A glutamate, the only acidic residue in the binding site, lay among loops and strand edges that also offered an isoleucine, two prolines and a phenylalanine to a partner. The site belonged to bacterial 2-C-methyl-D-erythritol 2,4-cyclodiphosphate synthase, and the partner was an 81-residue minibinder. All structures and outcomes described here were computed, and none was tested by experiment.

Target: MQFKIGMGYDIHKLIIGRPLKLGGIEIPFTKGPKAHSDGDVLLHALIDALLGATGKGDIGQHFPDTDAKWKDAKSTDMLVQVFKPIYEREWAVNNLDATILTEQPKLKKYIPAMREHLANILQMEKMDVNIKAGTNEECGEIGRGEAIAAQVVVLLELRPRSKHPFSIT

Starting binder: GRGRRFSPAEDAELEAGFIARLRVVLGSNPDPALTPEMMRKLYRLMRDPADDAAFLAEVKKVKNEDARDFILQWKPDLYAQ

In silico complex, binder last:
Amino acid sequence: MQFKIGMGYDIHKLIIGRPLKLGGIEIPFTKGPKAHSDGDVLLHALIDALLGATGKGDIGQHFPDTDAKWKDAKSTDMLVQVFKPIYEREWAVNNLDATILTEQPKLKKYIPAMREHLANILQMEKMDVNIKAGTNEECGEIGRGEAIAAQVVVLLELRPRSKHPFSIT
Amino acid sequence: GRGRRFSPAEDAELEAGFIARLRVVLGSNPDPALTPEMMRKLYRLMRDPADDAAFLAEVKKVKNEDARDFILQWKPDLYAQ
Repeated sequence: MQFKIGMGYDIHKLIIGRPLKLGGIEIPFTKGPKAHSDGDVLLHALIDALLGATGKGDIGQHFPDTDAKWKDAKSTDMLVQVFKPIYEREWAVNNLDATILTEQPKLKKYIPAMREHLANILQMEKMDVNIKAGTNEECGEIGRGEAIAAQVVVLLELRPRSKHPFSIT
Repeated sequence: GRGRRFSPAEDAELEAGFIARLRVVLGSNPDPALTPEMMRKLYRLMRDPADDAAFLAEVKKVKNEDARDFILQWKPDLYAQ
């Protein structure tokens, strides 16, 4: 029985008129992240955590901002690219815990859909995907509504499986 | 200076962003006060402090509360940028 822990963090400036995506879910809001990709801070922090758990560096090493291949990329596709080899090496995500930090918008009604989306990609039960939202108590750039951030912790567990190819339905 | 000055290209981009994000807020729940023409008018009215009364009068016609709150939030967010 083997376990690996990883953690990730991401932050982006919020820019008026840009789409806001979190955990693969588009959220109605006046602002969205300034990023080369779709700027999904939750998925970026999760990717960072998975890379950390497997000793593969960080998201910037795998998806550099200077590489035009990743311009306008969907963060879900980046997550699949990172997770597929982890799954094929028979690692499972035992559980994950995440915190999204933003003053607005209120995220409560979108969290169940984010949990379902992540659970589907990561081959997890929804109950093992936890997502929390909080403000930065009006402190700093996040507290002024100028940025949005996420933190993620994952626990990987080695789970030998019979032949079951990775797929998302 | 004047924090609300935008080039014609910036202004067109910001107007398009306003309309695109407002449509996400509306989703499948259209509001009769929010025709495409009225969305453009609301953007133009929020650009000039002299139009504040006219802006608020048009916003009052919007019945969808989420859309009304979004429109009211857009104006301070525009000027904070």

From the binder's first helix, Arg21 lay against the target's Gly17 and Pro19 and formed a salt bridge with its Glu26, while Val24 met the target's Glu26 and Pro28. From the fourth helix, Phe70, Gln73, Trp74, Asp77 and Leu78 covered the target's Ile16, Gly17 and Phe29 to Lys31. Each step swapped binder residues in the template, the best design up to that point.

The first step, D66E/Q73R/K75Q in the fourth helix, sharply lowered predicted affinity. No reliable binding mode remained. Only Gln73 had held a steady contact, with the target's Thr30, so a longer, charged arginine there was a plausible but unisolated cause.

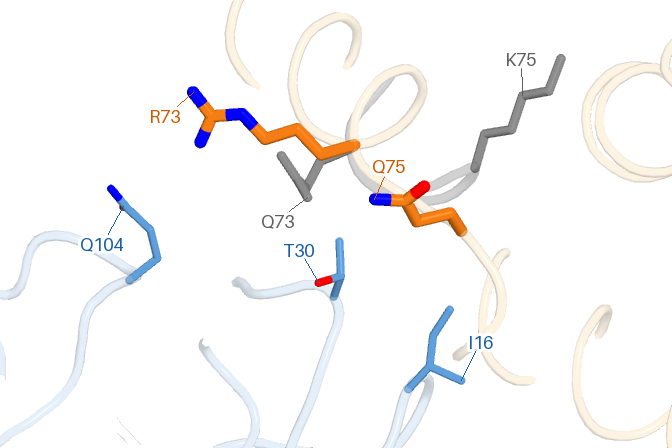
Q73R and K75Q overlaid on the earlier pose near target Ile16, Thr30 and Gln104, with old side chains gray, new ones orange and target residues blue. Here and below, any dashes link polar atoms that lie close in one sampled model; the description keeps to bonds found in a majority of the models.

With L78F, the binder was expected to be much weaker. Leu78, in the fourth helix, had rested on the target's Ile16, and its replacement left the complex without a dependable pose. A rigid ring probably needed more room than this spot allowed.

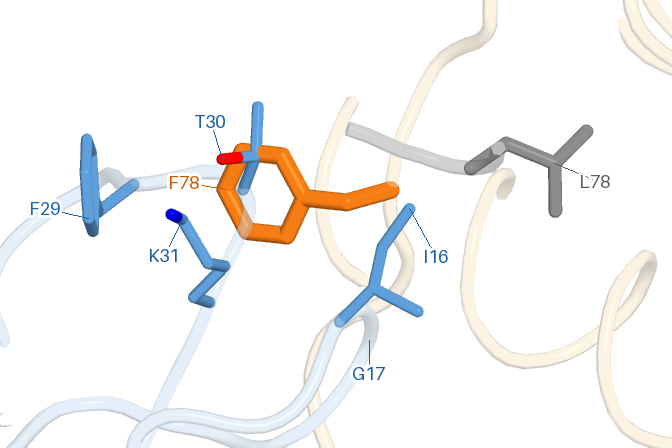
L78F overlaid on the earlier pose near target Ile16, Gly17 and Thr30.

A33V/P76K improved the modelled interface and became the template. Neither loop position 33 nor helical position 76 touched the target steadily, before or after, so contacts did not explain the gain. Removing a proline may have steadied the fourth helix.

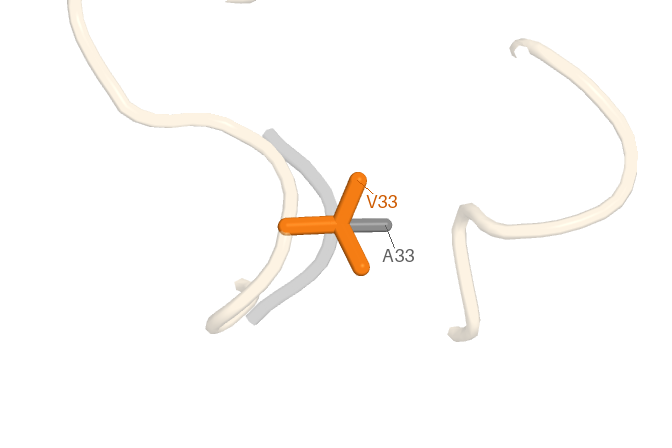
A33V, with no target residue close enough to draw.

Under L14F/R21I/W74T, predicted affinity fell steeply, and the binder could no longer be placed with confidence. In the first helix, Leu14 had only grazed the target's Ile16, but isoleucine could not reproduce Arg21's salt bridge. Threonine also offered far less surface than Trp74 had laid over the target's Ile16, Gly17 and Thr30.

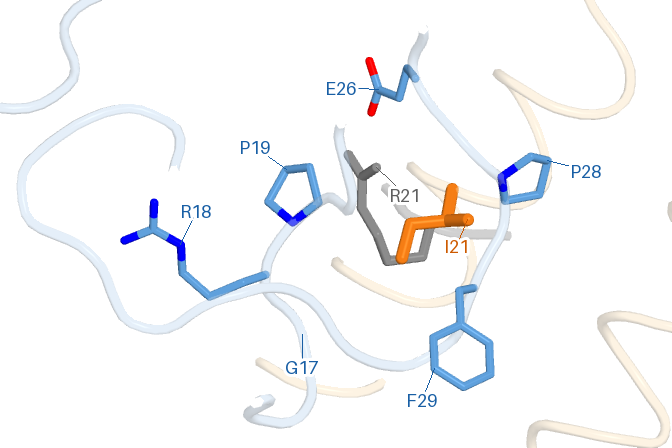
R21I beside target Gly17, Pro19 and Glu26.

R21Y/D77N made the modelled interface deteriorate severely. Two charges were removed together: that of Arg21, paired with the target's Glu26, and that of Asp77, which had hydrogen-bonded to the target's Thr30 beside its Lys31. Either loss might have accounted for the uncertain pose.

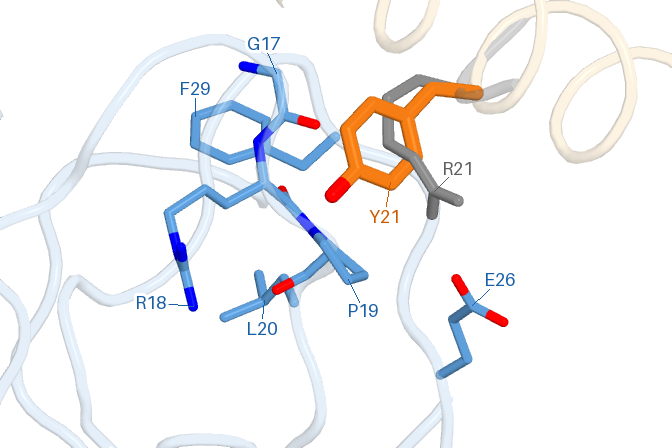
R21Y overlaid on the earlier pose near target Gly17, Pro19 and Glu26.

R21K/D77Q was also expected to give a far weaker binder. Lysine preserved the positive charge facing the target's Glu26, and glutamine could in principle still hydrogen-bond to its Thr30, yet no convincing complex formed. Similar chemistry did not suffice when both positions changed.

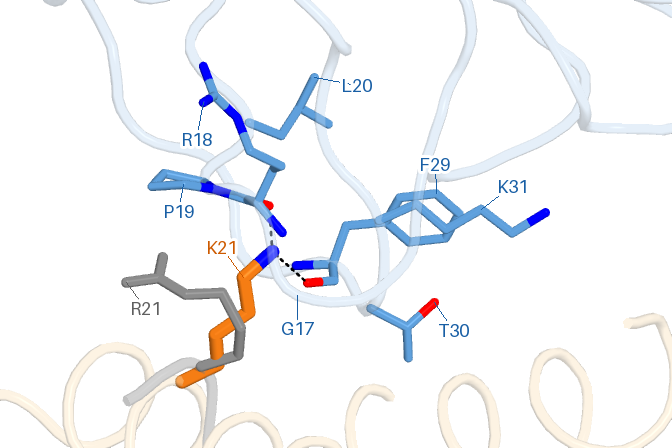
R21K near target Gly17, Arg18, Pro19 and Thr30.

Predicted affinity rose with V25A/Y79D/Q81I, and all three swaps were carried forward. Position 25 in the first helix still just brushed the target's Pro28, position 79 in the fourth still had no steady partner, and the terminal residue loosened its contact with the target's Ile16. These contacts offered no clear reason for the rise.

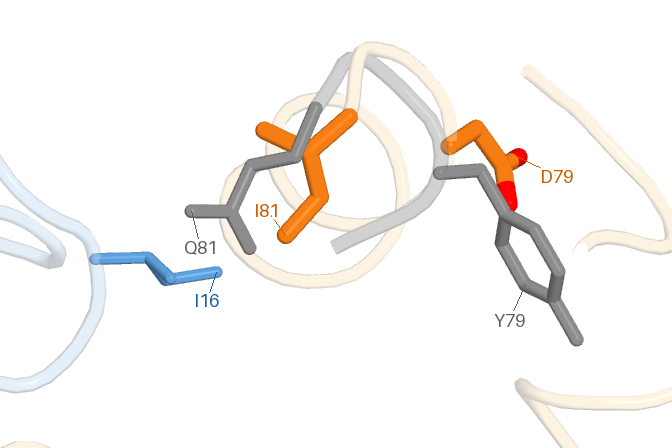
Q81I and Y79D, shown with target Ile16.

The modelled interface deteriorated badly with A25E/F70W/Q73F. The swaps placed an acid near the target's Pro28, enlarged the ring over its Phe29 and Thr30, and added another ring at the binder's position 73. Crowding around Thr30 may have explained why no trustworthy pose emerged.

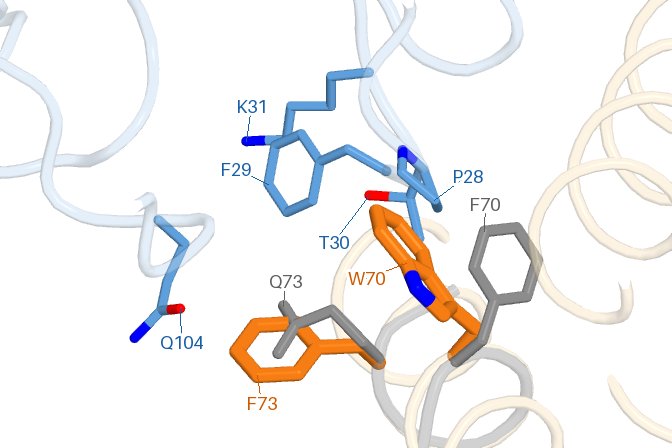
F70W and Q73F overlaid on the earlier pose near target Pro28, Phe29 and Thr30.

R21K on its own caused a large fall in predicted affinity. The lysine kept a salt bridge with the target's Glu26, but in a different pose, lying against Glu26 and Pro28 instead of Gly17 and Pro19. Arginine's longer reach and flat guanidinium group therefore seemed to matter beyond its charge.

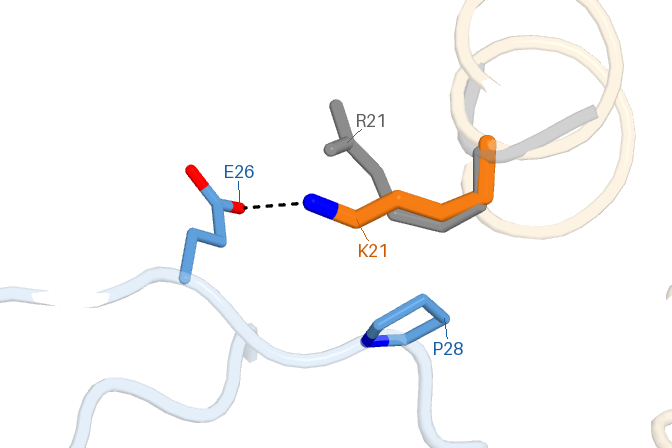
R21K beside target Glu26 and Pro28, with the old binder overlaid on the new pose.

A25I yielded a binder expected to be much weaker. Isoleucine pressed on the target's Pro28, which alanine had scarcely reached, and the binder's Leu14 and Leu78 gained contact with the target's Ile16. However, Arg21 exchanged its salt bridge for a hydrogen bond to the backbone of the target's Gly17, and Val24 left the target's Glu26. The added bulk apparently levered the first helix away from that glutamate.

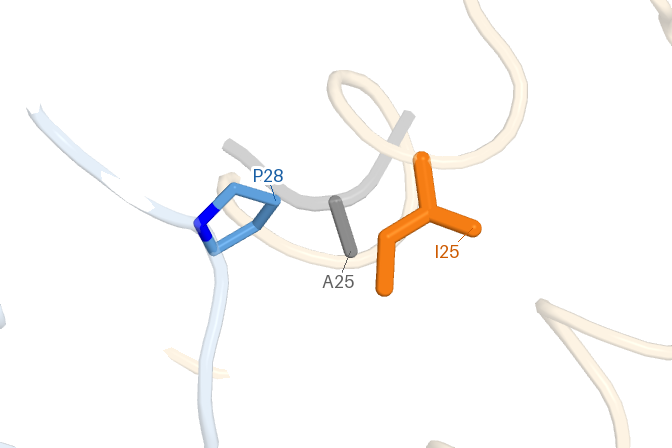
A25I beside target Pro28.

After F70Y, predicted affinity fell. The hydroxyl-bearing ring moved from the target's Phe29 and Thr30 to its Pro28 and Phe29. The binder's Asp66 gained a salt bridge with the target's Lys109, and Arg21 again bonded to the target's Gly17 backbone. These gains seemingly could not offset Arg21 and Val24 both parting from the target's Glu26.

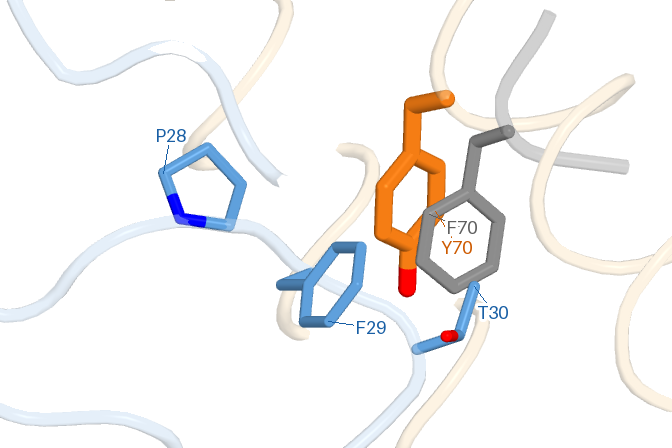
F70Y beside target Pro28, Phe29 and Thr30.

W74F was expected to make a stronger binder and was adopted as the template. The smaller ring kept the target's Ile16 and Thr30 while releasing its Gly17, and the binder's Leu78 settled against Ile16. Trimming the ring perhaps let the fourth helix sit more snugly.

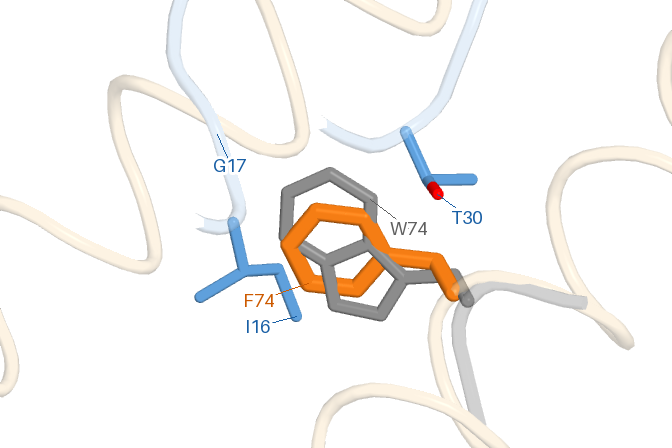
W74F beside target Ile16, Gly17 and Thr30.

At the same position, F74L greatly reduced predicted affinity. Phenylalanine had spanned the target's Ile16 and Thr30, whereas leucine supported no well-defined pose. Since tryptophan had also held the complex together, a broad aromatic face appeared to be needed.

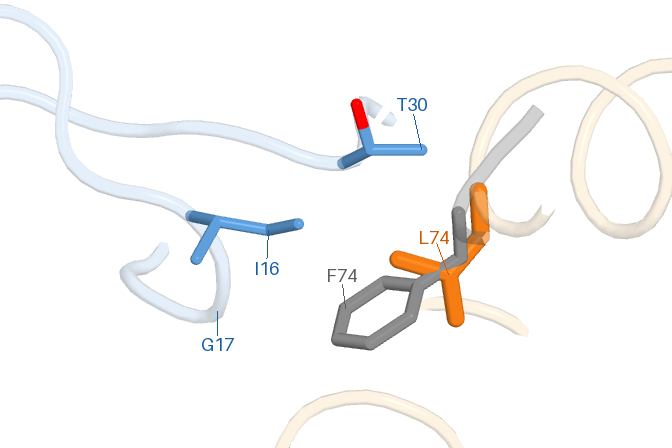
F74L near target Ile16, Gly17 and Thr30.

With R21W/F70H/F74Y, the modelled interface deteriorated. The binder took a different pose, in which Trp21 lay on the target's Glu26, Ile27 and Pro28 with no salt bridge. His70 had no stable partner, and Tyr74 retained only the target's Thr30. The three effects could not be separated.

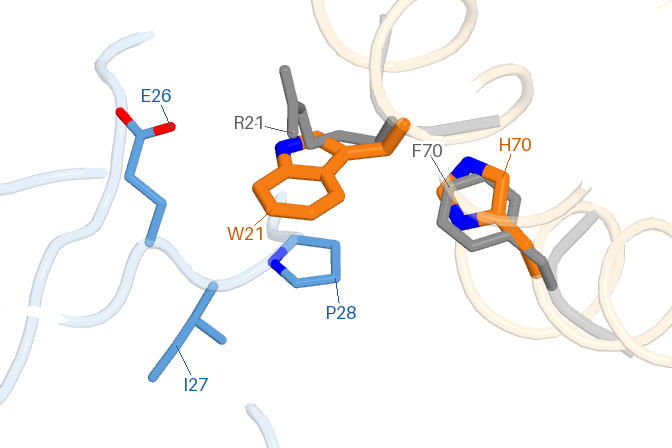
R21W and F70H near target Glu26, Ile27 and Pro28, with the old binder overlaid on the new pose.

E13Q/V24E/F70M lowered predicted affinity. Methionine reached the target's Pro28 as well as Phe29 and Thr30, while position 13 in the first helix lost a faint contact with the target's Arg18. The binder's new Glu24 sat close to the target's Glu26, and Arg21 lost its salt bridge despite gaining contacts with the target's Arg18 and Gly17 backbone. Repulsion between the two acids was a likely cause.

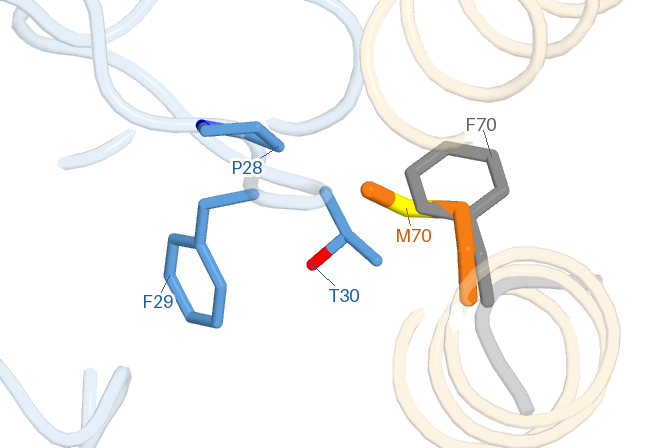
F70M, from the triple swap, beside target Pro28, Phe29 and Thr30.

Made alone, F70M raised predicted affinity and entered the template. The flexible side chain again covered the target's Pro28, Phe29 and Thr30, presumably following the loop better than a ring could. Arg21 gained the hydrogen bond to the target's Gly17 backbone and contacts with its Arg18 and Thr30, this time keeping the salt bridge. The preceding loss thus pointed to E13Q, V24E or both.

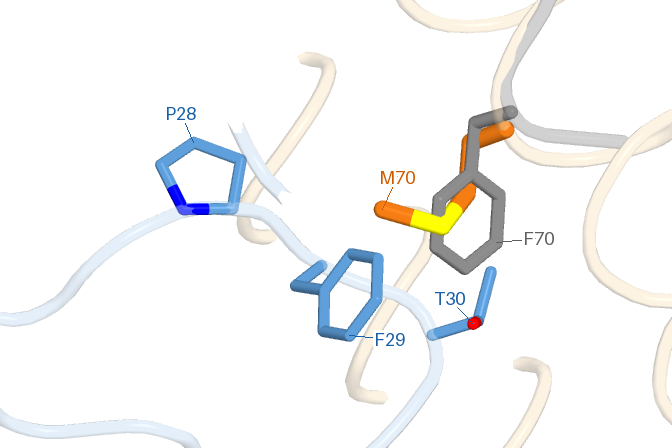
F70M, as a single swap, beside target Pro28, Phe29 and Thr30.

V24A left the binder expected to be weaker. Valine had fitted against the target's Glu26 and Pro28, but alanine hardly reached either, suggesting that the branched side chain filled useful space.

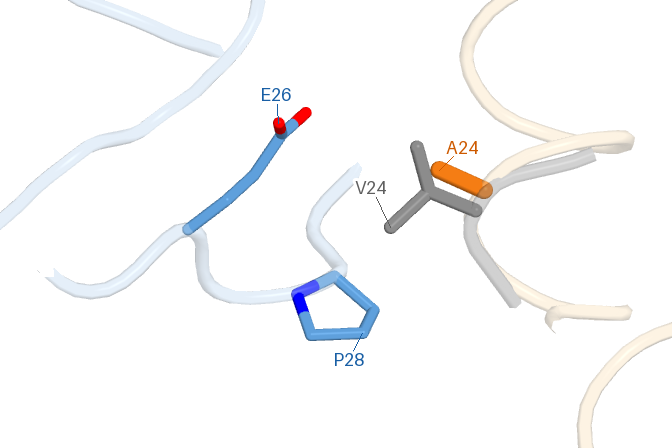
V24A beside target Glu26 and Pro28.

The best design overall carried V25A/A33V/F70M/W74F/P76K/Y79D/Q81I. It had a confidently modelled interface and was predicted to bind far better than the starting design.

Final binder: GRGRRFSPAEDAELEAGFIARLRVALGSNPDPVLTPEMMRKLYRLMRDPADDAAFLAEVKKVKNEDARDMILQFKKDLDAI

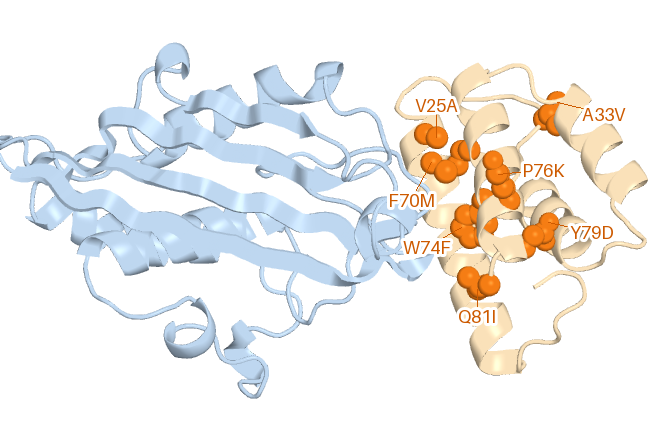
The final complex, with the target pale blue, the binder pale orange and side chains that differ from the start as orange spheres.

The predictions favored a binder with arginine at position 21, pairing with the target's Glu26 while hydrogen-bonding to its Gly17 backbone. Nearby, they favored valine at 24 against the target's Glu26 and Pro28, and a small residue at 25. On the fourth helix, they preferred methionine at 70 across the target's Pro28 to Thr30, phenylalanine at 74 between its Ile16 and Thr30, and leucine at 78 on its Ile16. Gln73 and Asp77 persisted at the target's Thr30, although neither was swapped alone.

The predictions argued against lysine at binder position 21, alanine or probably an acid at 24, isoleucine at 25, tyrosine at 70, leucine at 74 and phenylalanine at 78. Wherever new contacts came at the cost of the salt bridge to the target's Glu26, predicted affinity fell.